A minibinder for a polymer-forming cytoskeletal protein

A glycine marked the turn between two strands near the end of the target, a polymer-forming cytoskeletal protein from Candidatus Pelagibacterales. The starting minibinder paired its third and fourth strands with these through backbone hydrogen bonds, while its connecting loop met the target's final residues. All structures and binding outcomes here were computed, and none was measured in an assay.

Target: MADNSKTILQKDINIDGNIFEKETIEINSKIKGNIKAENVEIEEQGIINGNINSTNSVLSGNINGDVDSEKVHISSTATVEGNIKQKTLSIDEGAKLKINTQTSK

Starting binder: SELSEDDLVHVKLTGVTKDGVPETLEAEEDENGTLIFSDFDLDNYEITVSKEDGKTILRAENDDILYIFVAEKEKQ

Modelled complex:
């Protein structure tokens, strides 16, 4: 039983609908809908219109919607607009945000 | 990975509005200038993080207010 499995959605995929992954999902595609996983990785070409619910989110692409995670990492290539609810927020140099943030207690 | 987490340095980000109102944020900073916040509550701001002359800058702006926060490393 391996705990290091990862689902990868490639860049030429457009999904209109909700996505559930138990462990890790890496997204290079355009998603319209909600994403729930333990670990969400939105790559540079990923475009998300909808909400992300996770334990850990690493955001490198374009996100429009709400992010609810314990840890949120905004990478240098990211553009994020919406509400971010987090325990920990890390922000790389170069990131562009238009956000409301709320720290979970 | 074991390379980045042991290199975190505590920083205090100090900023002043154009009207002279001071504010302070606290974060950890890694070697690349990534700022890591355990308490970050800014409502309705455009936020950018940049580096100028070796200092990490967090700029937070809305229609009424502009904060320019400069990260300063705290010595142990």
């Amino acid at each position: 039983m391996a705990d290091n499995s990862k689902t990868i959605l490639q860049k030429d995929i457009n999904i209109d609908g909700n996505i559930f992954e138990k462990e890790t999902i890496e997204i290079n595609s355009k998603i319209k809908g909600n994403i729930k996983a333990e670990n969400v990785e939105i790559e540079e070409q990923g475009i998300i219109n909808g909400n992300i619910n996770s334990t850990n989110s690493v955001l490198s692409g374009n996100i429009n919607g709400d992010v609810d995670s314990e840890k949120v990492h905004i990478s240098s290539t990211a553009t994020v607009e919406g509400n971010i609810k987090q325990k920990t927020l890390s922000i790389d140099e170069g990131a562009k945000l238009k956000i409301n943030t709320q720290t979970s207690k | 990975s074991e390379l980045s987490e042991d290199d975190l340095v505590h920083v205090k980000l100090t900023g002043v509005t154009k009207d002279g109102v001071p504010e302070t944020l606290e974060a950890e900073e890694d070697e690349n200038g990534t700022l890591i916040f355990s308490d970050f509550d800014l409502d309705n701001y455009e936020i950018t993080v940049s580096k100028e002359d070796g200092k990490t800058i967090l700029r937070a702006e809305n229609d009424d207010i502009l904060y320019i926060f400069v990260a300063e490393k705290e010595k142990q």

Each variant was made from the template, the best design at that point. Residues belong to the binder unless labelled as the target's.

The first variant was L35->Q/F37->L/D43->Y/K51->M. In the third strand, L35 had paired with target I91, while F37 had paired with target L89 and packed against target I91. D43 and K51 had only grazed the target. The modelled interaction became far weaker, and no reliable binding position emerged. Loss of hydrophobic bulk may have unsettled the strand, though no single mutation could be blamed.

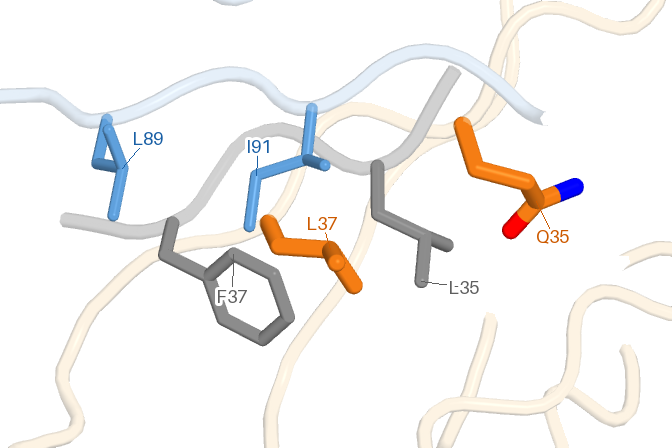
F37->L and L35->Q overlaid on the earlier pose near target L89 and I91, with old side chains gray, new ones orange and target residues blue. These views use one predicted model apiece and draw its polar contacts as dashes; the text follows the consensus of the predictions, so the two can differ.

F37->L/S50->K combined the same phenylalanine replacement with a change at a fourth-strand serine that had brushed target E93. It was predicted to weaken binding greatly, leaving the binder's placement uncertain. The shared mutation suggested that leucine could not supply the broad packing surface of the aromatic ring.

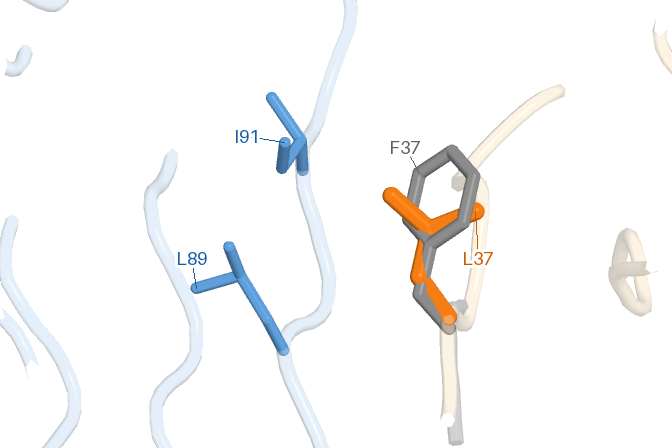
F37->L beside target L89 and I91.

Y45->L/E46->F altered the fourth strand, where Y45 had paired with target I99 and E46 had rested against target K98. The change was computed to be unfavorable. L45 kept the backbone pairing, but F46 only skimmed target K96, L97 and K98. A flexible, acidic glutamate probably suited this lysine-rich patch better, although L45 may also have contributed.

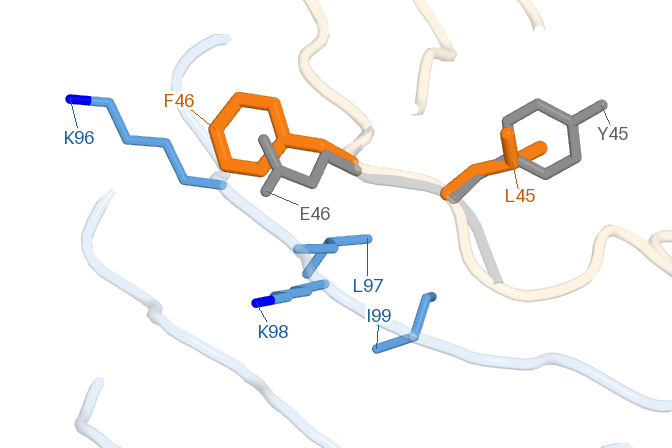
Y45->L and E46->F with target K96, L97, K98 and I99.

S38->T/L42->Y lay in the connecting loop. S38 had lightly touched target K87 and T103, and the backbone of L42 had hydrogen-bonded to target T101. Predicted binding strengthened, and this variant became the template. Y42 retained those bonds, T38 also grazed target T88, and D41 gained a further hydrogen bond to target T103. The new side chains may have helped seat the loop.

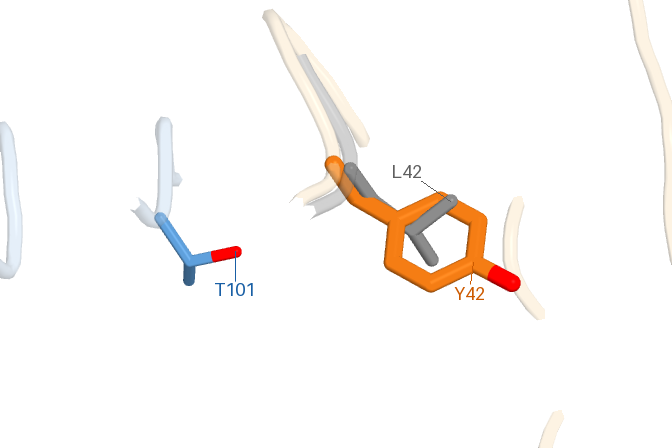
L42->Y next to target T101.

Next came I36->L/F37->L/N44->A/K51->Y. I36 had packed against target S90 and K51 against target E93, while backbone bonds had linked F37 to target L89 and N44 to target I99 and N100. The set was computed to be strongly unfavorable, with no dependable pose. The recurrence of F37->L added to the suspicion that the ring mattered, perhaps by supporting the binder's own strand.

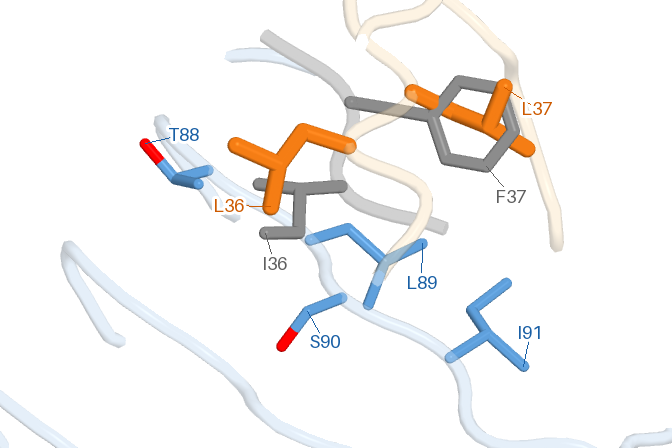
F37->L and I36->L overlaid on the earlier pose, with target T88, L89, S90 and I91.

D39->S/F40->Y returned to the loop. D39 had scarcely reached target T103, whereas F40 had packed against target L89 and T101 and made backbone hydrogen bonds with target Q86, T101 and T103. Modelled binding fell sharply, and the complex could not be placed with confidence. Tyrosine's extra hydroxyl may have lacked room or a polar partner, though the loss of aspartate was not tested separately.

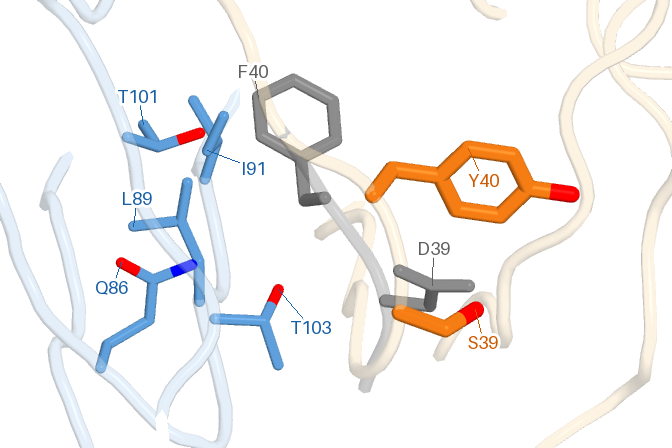
F40->Y and D39->S among target Q86, L89, I91, T101 and T103.

D39->E/K75->P lengthened that same aspartate and replaced a lysine with no lasting target contact. Predicted binding was essentially unchanged, so the template stood. E39 still only brushed target T103, consistent with a conservative change at the rim.

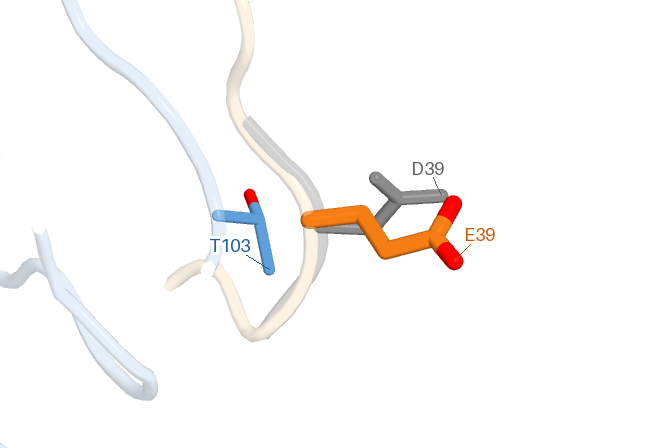
D39->E near target T103.

In P22->E/D41->N, the proline had lain off the interface, while loop residue D41 had packed against target Q102 and T103 and hydrogen-bonded to the latter. The pair was computed to be neutral and was not kept. Neither new residue held a steady target contact, so the aspartate's interactions may have been worth less than they appeared.

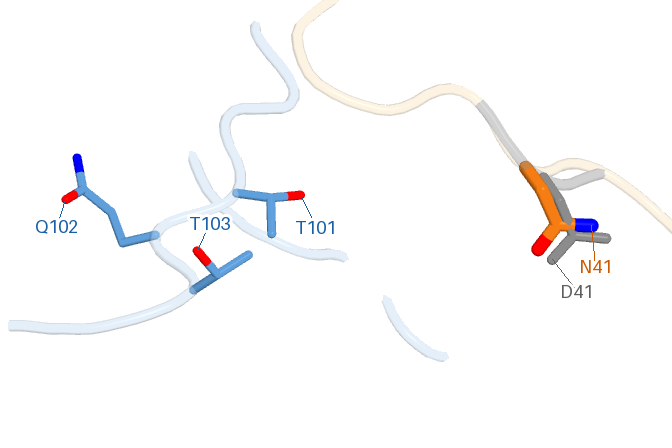
D41->N with target T101, Q102 and T103.

I36->E/T38->N/D43->E/N44->A changed the isoleucine resting on target S90, two lightly engaged loop residues, and the asparagine bonded to target I99 and N100. The modelled interaction got weaker. E36 packed against target T88 instead, N38 hydrogen-bonded to that threonine, E43 stayed peripheral, and A44 preserved the backbone bonds. Lost hydrophobic packing at position 36 plausibly outweighed the new polar contact.

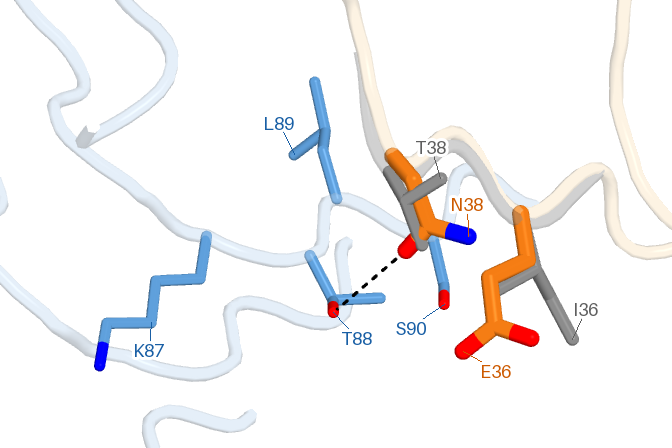
I36->E and T38->N beside target K87, T88, L89 and S90.

Of the residues changed in L3->Y/T17->D/V21->I/Y45->V, only Y45 had steadily engaged the target, through backbone pairing with its I99. The combination was computed to be favorable and became the template. V45 paired as before and the others still made no steady contact, which left the gain unexplained.

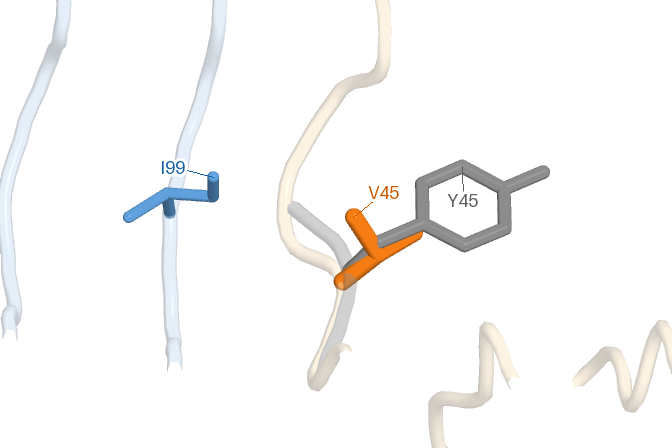
Y45->V opposite target I99.

V16->I/D43->E involved a first-strand valine away from the interface and a loop aspartate that had grazed target I99 and N100. Modelled binding held level, and the template was retained. E43 remained marginal, while E5 formed a salt bridge with target K71 that brought no evident net benefit.

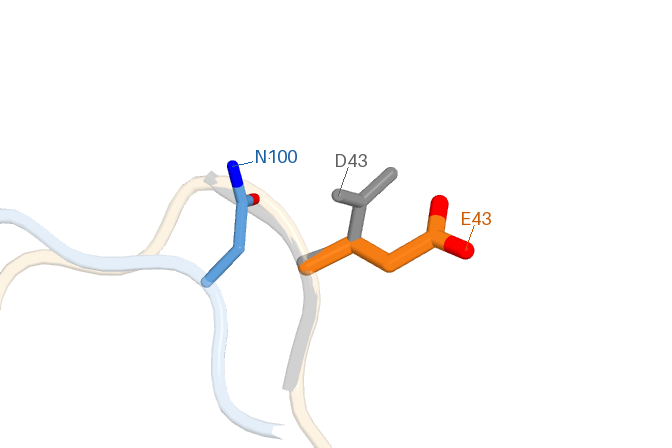
D43->E near target N100.

D43->E/E52->K joined that loop mutation to a charge reversal at a fourth-strand position without steady target contact. It left predicted binding much the same and was set aside. The bridge from E5 to target K71 reappeared, and K52 stayed unengaged. Exposed ion pairs often add little because water competes for the charges, which may have applied here.

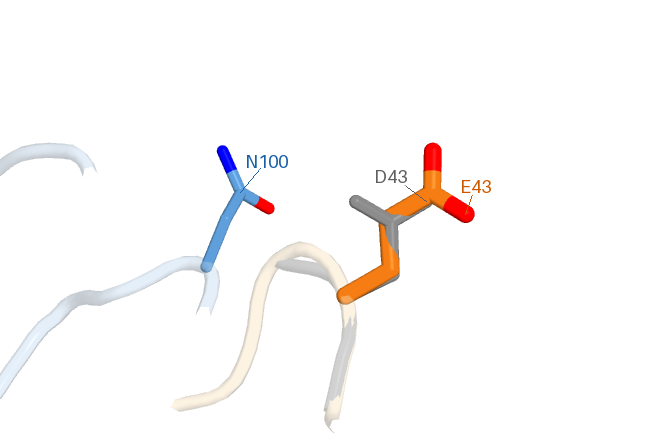
D43->E shown with target N100.

V16->I/I57->V added a methylene group in the first strand and removed one in the fifth, at positions lacking persistent target contact. The computed effect was negligible, and the template stayed. Neither replacement engaged the target, and the fold apparently accommodated both.

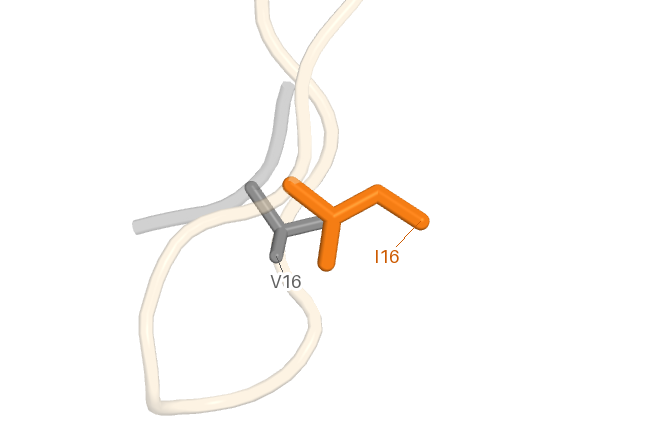
V16->I, with no target residue close enough to draw.

G33->I/D41->L replaced a third-strand glycine that had brushed target I91 and the aspartate lying against target Q102 and T103. It was predicted to weaken binding severely, and no trustworthy pose remained. Since the aspartate's contacts had earlier been lost without evident cost, likelier causes were crowding or backbone strain at position 33, or a nonpolar leucine in polar surroundings.

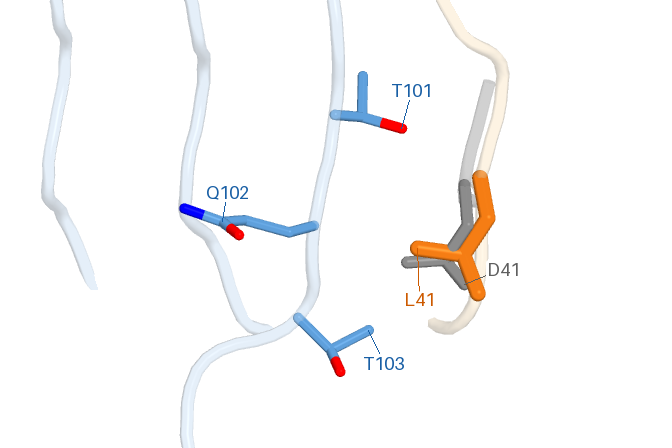
D41->L beside target T101, Q102 and T103.

D43->G/V45->F changed the aspartate skimming target I99 and N100 and the valine paired with target I99. The modelled interaction was about as strong as before, and neither mutation was adopted. Both positions kept their contacts. Position 45 probably tolerated different sizes because it bound through its backbone.

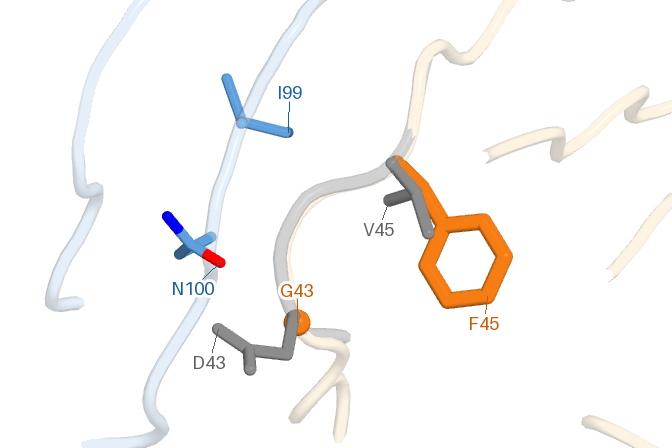
V45->F and D43->G with target I99 and N100.

Y42->L/S50->E restored leucine at the position bonded to target T101 and replaced the serine bordering target E93. Predicted binding weakened. L42 kept the backbone bonds and E50 touched the target only lightly, but D41 no longer packed against target T103. Tyrosine may have supported the loop, or E50 may have been repelled by the target's glutamate.

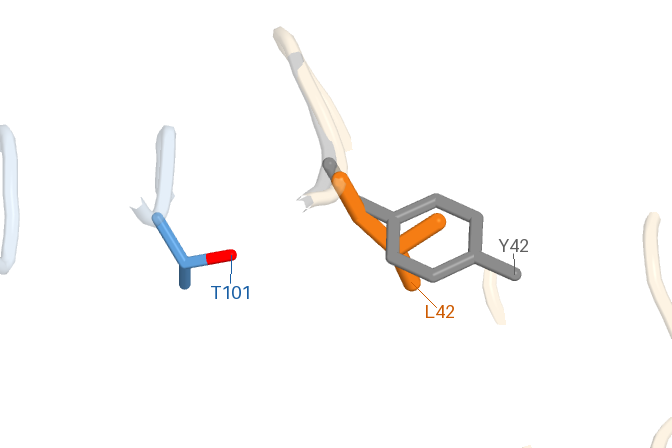
Y42->L next to target T101.

In E2->P/D43->E, the N-terminal loop residue E2 had made no steady target contact, and D43 had grazed target I99 and N100. The variant was predicted to strengthen binding and became the template. P2 packed against target H73, while E43 remained peripheral. As D43->E had brought no gain in other combinations, proline was the likelier contributor, perhaps by laying its rigid ring against the histidine.

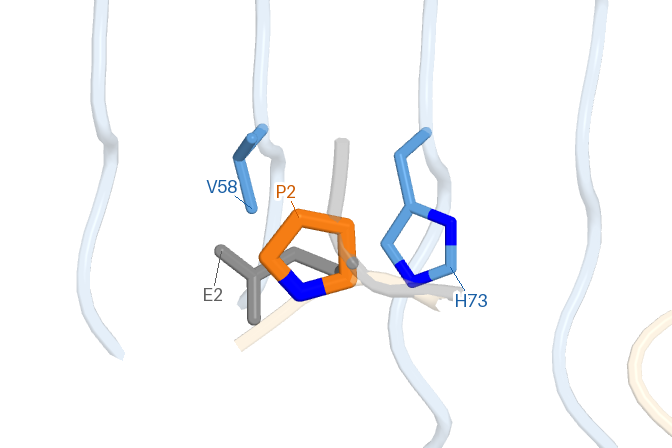
E2->P with target V58 and H73.

That variant was the best overall, with far stronger predicted binding than the start and a confidently modelled interface. It carried E2->P/L3->Y/T17->D/V21->I/S38->T/L42->Y/D43->E/Y45->V. In its complex, Y3 also packed against target S90, and E5 formed the salt bridge with target K71.

Final binder: SPYSEDDLVHVKLTGVDKDGIPETLEAEEDENGTLIFTDFDYENVEITVSKEDGKTILRAENDDILYIFVAEKEKQ

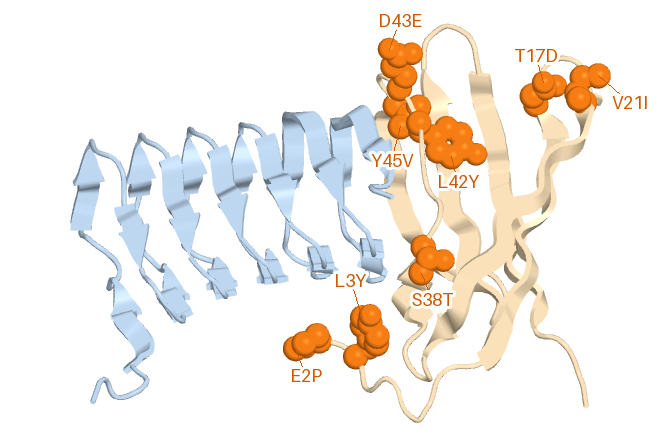
The whole final complex, with the target pale blue, the binder pale orange and side chains differing from the start as orange spheres.

The predictions favored a binder that matched the target's strands backbone to backbone: L35 and F37 with target I91 and L89, and positions 42, 44, 45, 47 and 49 along target T101, I99, L97 and G94. Hydrophobic I47 and V49 added packing but were never varied. Because mutations always came in groups, side-chain preferences remained inferences. These were phenylalanine at 37 and 40, isoleucine at 36, tyrosine at 42, glutamate at 46 beside target K98, and proline at 2 against target H73. Position 41 accepted aspartate or asparagine, 43 was permissive, and 45 accepted valine or an aromatic ring. The changes to avoid were leucine at 37, tyrosine at 40, bulk at 33 together with a nonpolar 41, phenylalanine at 46, and negative charge at 36 or 50.